The target, a DUF4442 domain-containing protein: MSMNLQGIKDSLASMVPMVGTLGLEFVDLTADNATMTLPDQPAFRNHLGGPHAGAMFTLGESASGALVLANFADQLESVTPLAVSAEIQYRAVAMGAVIADANMSATRGDILTRLGEGERPEFDIHIEFTSNGRNTGNMTVRWTLKPTTP

The starting design, a 94-residue minibinder: SLLNMNRAGMKVTVILDYEEYFGDDEDFNKNPDEDEVRGFAADFVENQAQALPGVKHVHFRLEDMSEELAESLKRFMEPLLEEHGMNHSIEIEH

Co-folded model of the target and the binder:
Amino acid sequence: MSMNLQGIKDSLASMVPMVGTLGLEFVDLTADNATMTLPDQPAFRNHLGGPHAGAMFTLGESASGALVLANFADQLESVTPLAVSAEIQYRAVAMGAVIADANMSATRGDILTRLGEGERPEFDIHIEFTSNGRNTGNMTVRWTLKPTTP
Amino acid sequence: SLLNMNRAGMKVTVILDYEEYFGDDEDFNKNPDEDEVRGFAADFVENQAQALPGVKHVHFRLEDMSEELAESLKRFMEPLLEEHGMNHSIEIEH
Repeated sequence: MSMNLQGIKDSLASMVPMVGTLGLEFVDLTADNATMTLPDQPAFRNHLGGPHAGAMFTLGESASGALVLANFADQLESVTPLAVSAEIQYRAVAMGAVIADANMSATRGDILTRLGEGERPEFDIHIEFTSNGRNTGNMTVRWTLKPTTP
Repeated sequence: SLLNMNRAGMKVTVILDYEEYFGDDEDFNKNPDEDEVRGFAADFVENQAQALPGVKHVHFRLEDMSEELAESLKRFMEPLLEEHGMNHSIEIEH
């Protein structure tokens, strides 16, 4: 484990209060992947019996943020990660718990190399949502690393 | 927090794909009932307003639906998005 998983979980709940409210849980977290779940909860179902759309966005946002922290927590004194844009597609009504599977295609090493060369790197994290083995949507979050102004 | 505080410069695209979101309901798609579309639009906009506070702009893209359904949905969504003060645009994809 290259990251302090428990520290990241605790930090995420503090930074995104809805993580605790929605009961979002980690399944796995590495430098390349974050897997989180939104448990099936009657109080948060929409009128179609599936999870509230806002809960799916929060799940994807949280998985994306966790992956950024897994890669760049040791850089936070010199850079601030910023979400530049997101795209979310709602494909189907999720029935039951939703799993978010977030992946970063660019590597930490490549991103830090670009930063060290004076670039302000941008990179994408891709999220797939599934429920009961069925894809229920997808999301992409574009991030950048902004140098911290003293 | 860092994640929540970064939204002011963030642009979000929300894609609503009728066939995959509603299943294959050809009767609704071809002859949408306005009361049902109004109800859906109200719920959907409310959910988005709760999910996306403070974002710079939200672009909605309506895909894989009839022109009649898409236009009806857009018509009901517009005033609701305005009521929430959301900077928005709505695109109907053909």

The site centred on a target strand, V84 to Y90, which paired with the binder's first strand through backbone hydrogen bonds. The binder's N-terminal loop reached target M15 and W143, its first helix met target R91, and its third helix lay against target H52 and G54.

All structures and outcomes here were computed, not measured. Each variant was built on the best design so far, the incumbent, and its mutations were kept only if it took that place.

## Variant 1: S1L+V12I

Binder S1, in the N-terminal loop, touched target M15, while strand residue V12 grazed target F57 and A86. The prediction flagged a large affinity loss. L1 kept its partner and I12 leaned on target F57, but binder Q50 lost its hydrogen bond to target H52. These small changes hardly explain the drop.

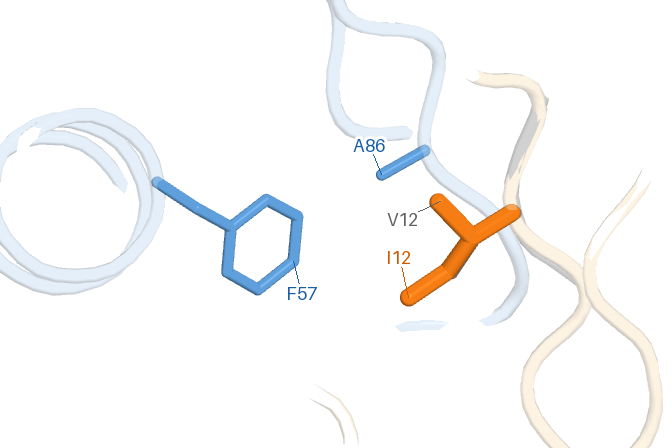
V12I beside target F57 and A86, with the old side chain gray, the new one orange and target residues blue. In every panel, a dashed line is a polar contact in that particular model; the discussion ignores those that don't recur across predictions.

## Variant 2: I15A+E20G+F44Y

Binder I15 lay across target E87 and Q89, first-helix E20 formed a salt bridge with target R91, and third-helix F44 touched target Y90. Binding was expected to decrease. A15 kept the strand pairing but lost target E87, G20 made only backbone bonds, and Y44 moved to target A53. Trimming two side chains may have sacrificed useful packing.

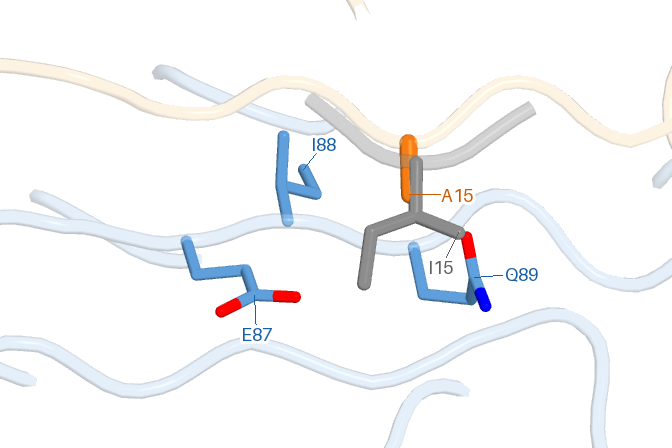
I15A beside target E87, I88 and Q89.

## Variant 3: L2F+M10L

In the binder's loop, L2 skimmed target L76 and T80, and M10 rested on target V84 to A86. Predicted engagement intensified, making this the incumbent. F2 settled against target L12, M15 and L69, while L10 covered target A83 to S85. The aromatic ring plausibly suited that hydrophobic patch, though neither mutation was tested alone.

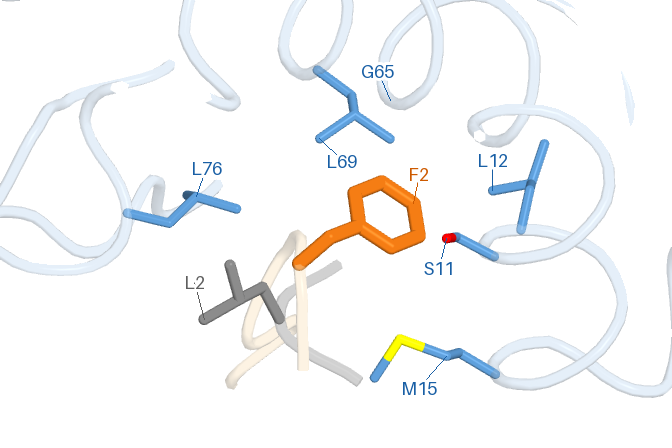
L2F among target L12, M15, L69 and L76, with the old binder overlaid on the new pose.

## Variant 4: F2W+L10K

Binder F2 sat on the target's helical patch and L10 on its strand. With both replaced, the binder was predicted to engage far less tightly. W2 retained only target L69, K10 lost target S85, and binder K11 lost its backbone bond to target V84. Tryptophan may have been too bulky, or lysine's charge costly to bury.

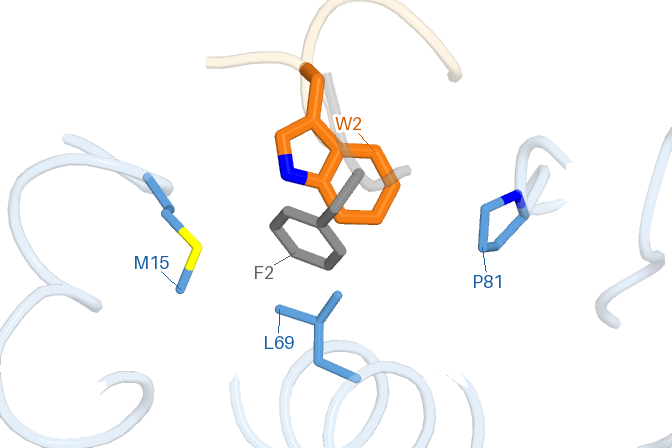
F2W near target M15, L69 and P81, with the binders overlaid.

## Variant 5: F2S+L10M

This variant shrank binder F2, which touched target L12, M15 and L69, and restored methionine beside target A83 to S85. It was modelled as the weaker binder. M10 kept leucine's partners, whereas S2 only brushed target T80, suggesting that the missing ring mattered more.

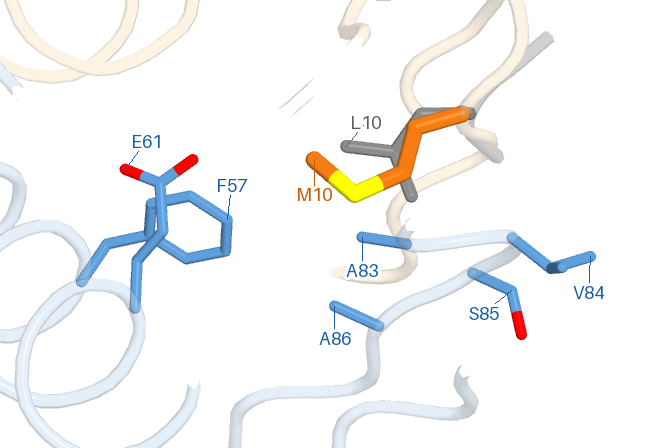
L10M beside target F57, E61 and A83 to A86.

## Variant 6: T13V+E20D

Binder T13 paired with target A86 and I88 and touched E87, while binder E20 bridged to target R91. The variant underperformed the incumbent in predicted binding. Those contacts survived, but the pose shifted and binder V14 left target I88. The shorter aspartate may have needed a different approach to keep its salt bridge.

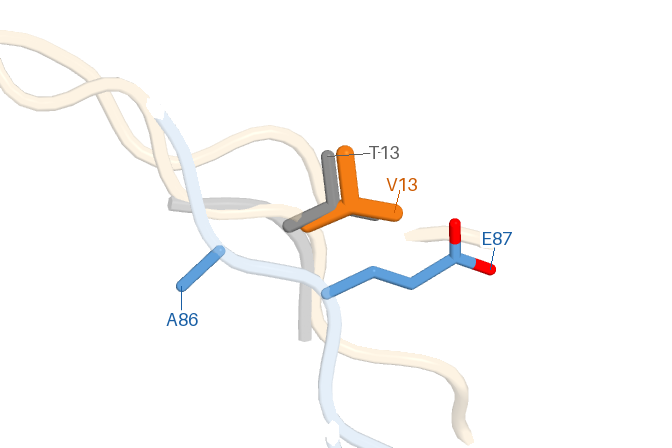
T13V beside target A86 and E87.

## Variant 7: L3I+F22A

Binder L3 touched target G65, P81 and W143, and first-helix F22 touched target L48 and V93. The pair was flagged for a predicted affinity loss. I3 kept target W143 and found M15, V68 and L69, but A22 had no lasting partner and binder E20 lost its salt bridge. Removing the ring possibly loosened the helix.

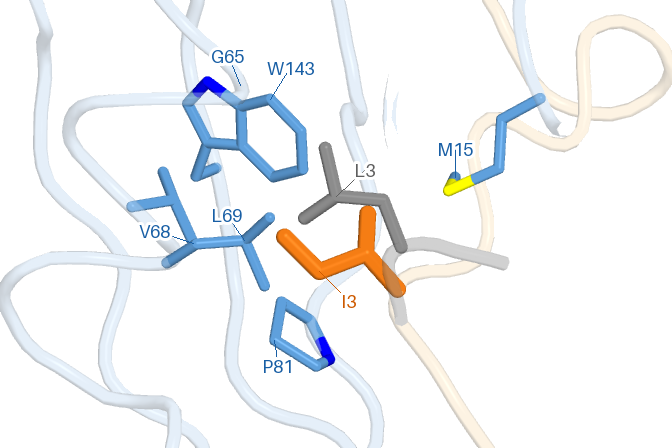
L3I among target M15, V68, L69, P81 and W143.

## Variant 8: E20W+N47L

Binder E20 paired with target R91, while third-helix N47 hydrogen-bonded to the backbone of target G50 and touched P51. Binding was expected to fall. W20 spread over target A53, M56, Y90, A92 and V93, and L47 met target H52 and A53. Binder K11 and Y21 lost backbone bonds, so the added hydrophobic contact perhaps failed to repay the polar losses.

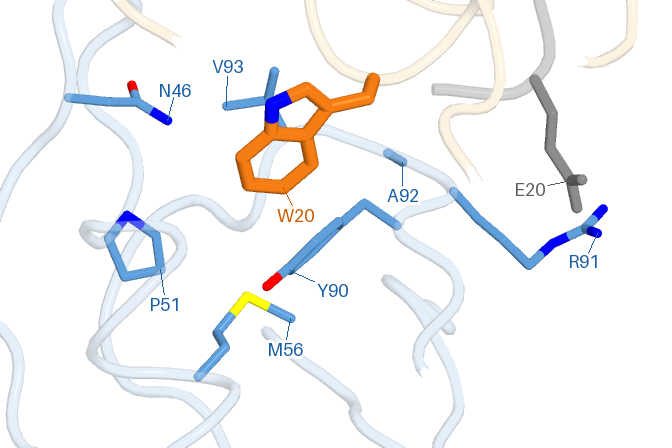
E20W near target M56 and Y90 to V93, with the binders overlaid.

## Variant 9: Y21H+F40S

Binder Y21 lay along target Y90 to V93, and third-helix F40 touched target L48. Modelled engagement waned. The pose shifted, H21 held no persistent contact, and S40 scarcely reached target L48. The smaller, more polar side chains probably covered this surface less well.

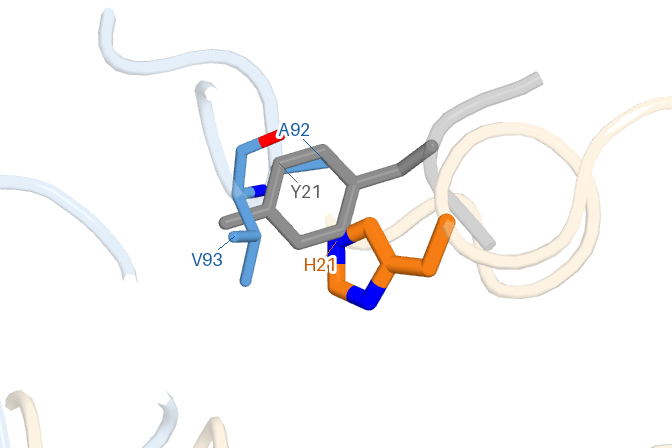
Y21H near target A92 and V93, with the binders overlaid.

## Variant 10: D17N+E19D+E20F

Where the binder's strand led into its first helix, D17 grazed target Y90, E19 had no stable partner, and E20 bridged to target R91. The variant was predicted to bind more tightly and became the incumbent.

In a shifted pose, N17 bonded to target Q89 and the Y90 backbone, D19 stayed peripheral, and F20 nestled against target M56, Y90 and A92. Longer strand pairing and aromatic packing may together have outweighed the lost salt bridge.

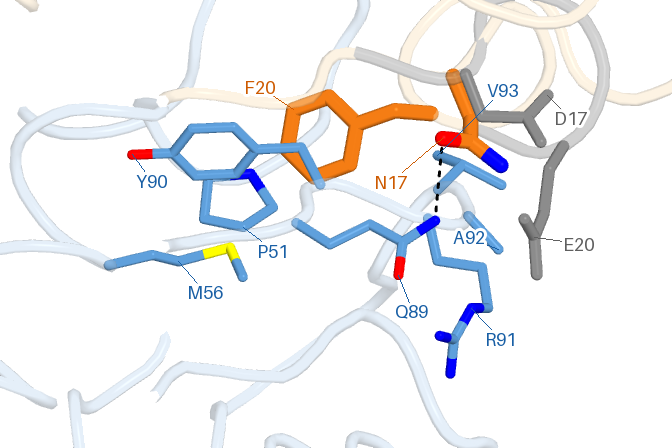
E20F and D17N near target M56 and Q89 to V93, with the binders overlaid.

## Variant 11: D43L+N47Q

On the binder's third helix, D43 brushed target H52 and N47 hydrogen-bonded to it. The variant was computed to be a much weaker binder. L43 made no lasting contact, and Q47 only skimmed target N46, A53 and G54. Glutamine's extra carbon may have carried the amide out of bonding position.

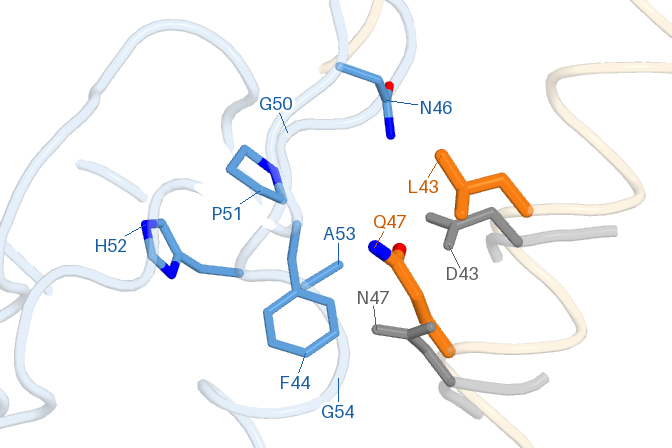
N47Q and D43L near target N46, H52, A53 and G54.

## Variant 12: V14E+L16M

On the binder's strand, V14 rested against target I88 and Y90, and L16 lightly touched target Y90. Predicted binding fell far short of the incumbent's. The binder adopted a different pose, with E14 disengaged and M16 over target A83 to S85. A charge facing hydrophobic side chains likely disfavoured the original arrangement.

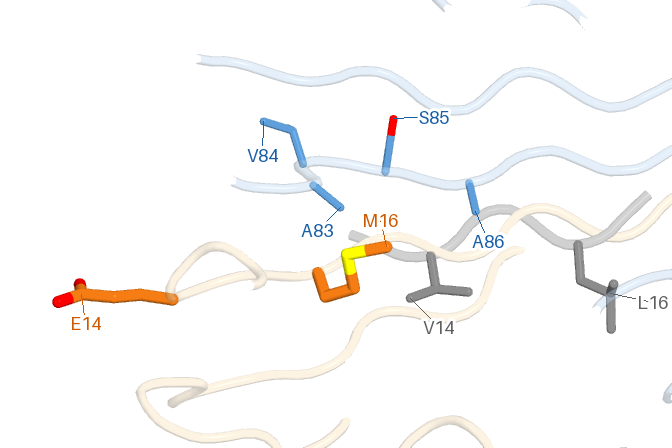
L16M and V14E with target A83 to A86, the binders overlaid.

## Variant 13: F20L+Y21F

Binder F20 touched target M56, Y90 and A92, and Y21 touched target N46. The prediction pointed to lower affinity. L20 reached only target R91, F21 made glancing contacts, and binder N17 lost its backbone bond to target Y90. Leucine apparently could not replace the ring, though the missing tyrosine hydroxyl may also have mattered.

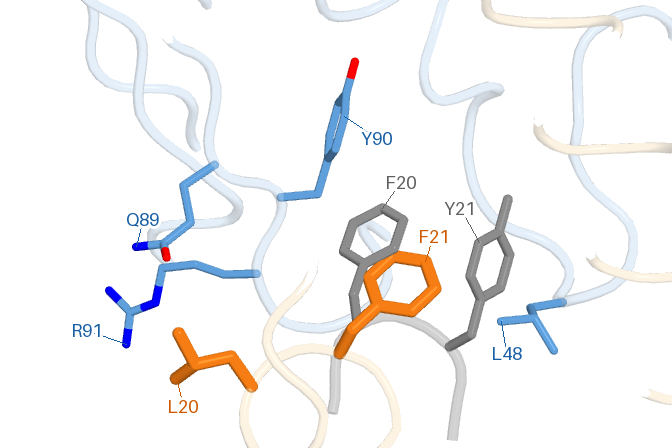
F20L and Y21F near target L48 and Q89 to R91, with the binders overlaid.

## Variant 14: M5L+N17S

Binder loop residue M5 had no consistent partner, while N17 bonded to target Q89 and Y90. Binding was expected to increase, and this became the incumbent. S17 kept the backbone bond to target Y90 but released Q89. L5 merely brushed target M15, yet binder F2 gained target L76, and binder L3 gained target M15 and L69. A better-seated loop could explain the gain.

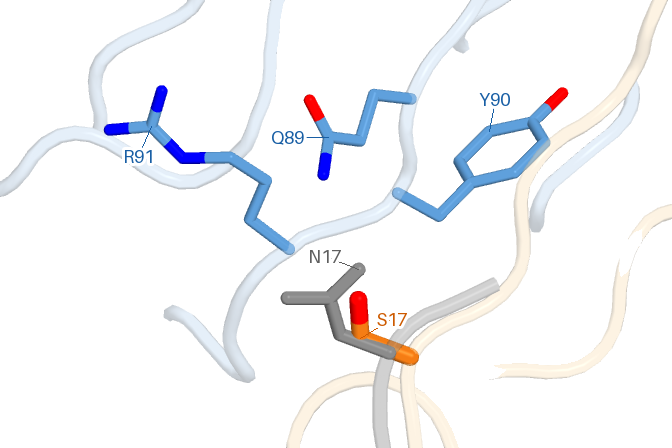
N17S beside target Q89, Y90 and R91.

## Variant 15: V12F+V14L+F22Y

Binder V12 touched target F57, V14 touched target I88 and Y90, and F22 grazed target L48. Predicted engagement dropped sharply. F12 and L14 kept those partners and Y22 disengaged, while the loop lost its newly gained contacts and formed others. Extra bulk on the strand may have crowded the interface.

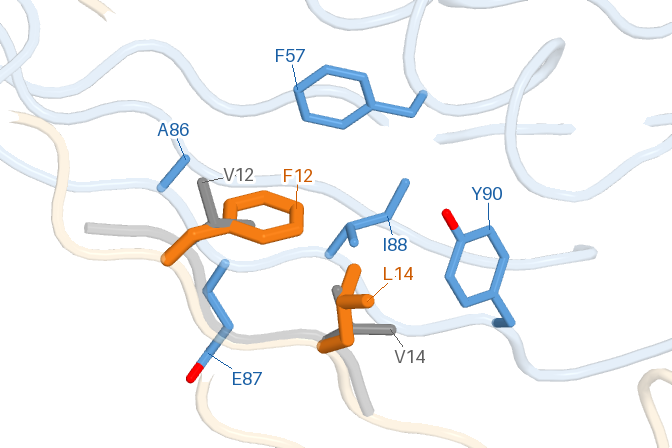
V12F and V14L against target F57, A86, I88 and Y90.

## Variant 16: I15F+S17E

Binder I15 lay over target E87 and Q89, and S17 met target Y90 and R91. This binder was predicted to hold less tightly. F15 preserved isoleucine's contacts and E17 added a hydrogen bond to target Q89, so the contacts leave the loss unexplained.

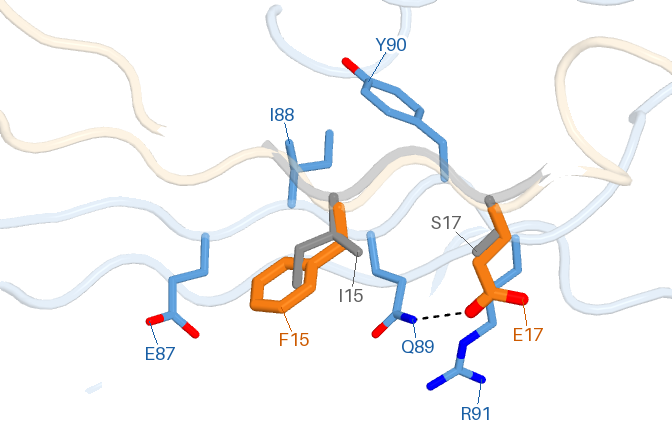
I15F and S17E along target E87 to R91.

## Variant 17: F20K+F40Y+F44N

Binder F20 covered target M56 and Y90 to A92, F40 touched target H47, and F44 touched target A53. The variant was modelled as a far weaker binder. K20 only skimmed target Q89 and R91, Y40 and N44 lost steady contact, and binder S17 lost its backbone bond. Lost hydrophobic packing was a likely cause, perhaps compounded by placing lysine near the positive target R91.

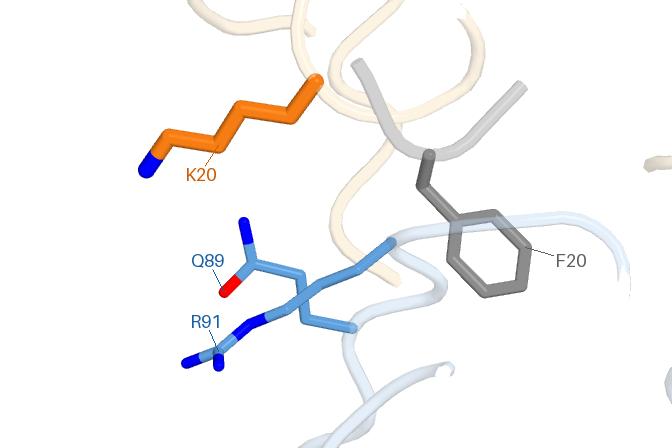
F20K near target Q89 and R91, with the binders overlaid.

## What the predictions favor

The best design was variant 14, carrying L2F+M5L+M10L+D17S+E19D+E20F. It was predicted to bind far better than the start, with a confidently modelled interface.

Its sequence: SFLNLNRAGLKVTVILSYDFYFGDDEDFNKNPDEDEVRGFAADFVENQAQALPGVKHVHFRLEDMSEELAESLKRFMEPLLEEHGMNHSIEIEH

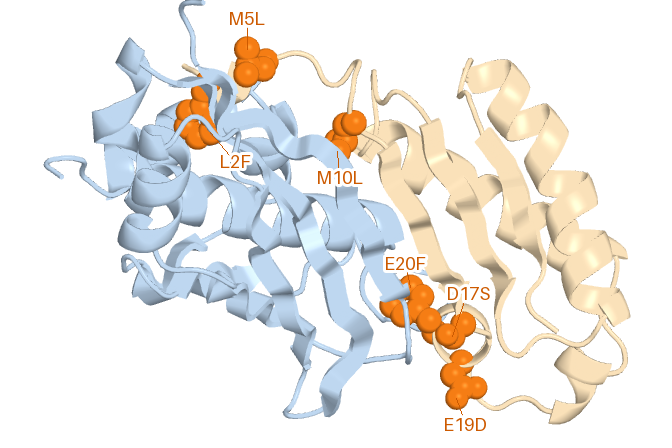
The final complex, with the target pale blue, the binder pale orange and side chains that differ from the start as orange spheres.

The predictions favor a binder strand whose residues 11, 13, 15 and 17 pair with the backbone of target V84 to Y90, with compact valines at 12 and 14 facing target F57, I88 and Y90. At one end, they favor hydrophobic binder F2 and L3 against the target's helices, L10 against its strand, and R7 in a salt bridge with target E61, although R7 was never varied. At the other, they favor binder F20 against target M56 and Y90, supported by aromatics at 21, 40 and 44 and by N47 beside target H52.

Because mutations always came in groups, each preference is an inference. On the binder, the predictions argue against extra bulk at 12 and 14, charge at 10 or 14, lysine at 20, and removal of the supporting rings. Larger rings were no sure help either: variants with tryptophan at 2 or 20 lost ground, whereas those introducing phenylalanine there gained it.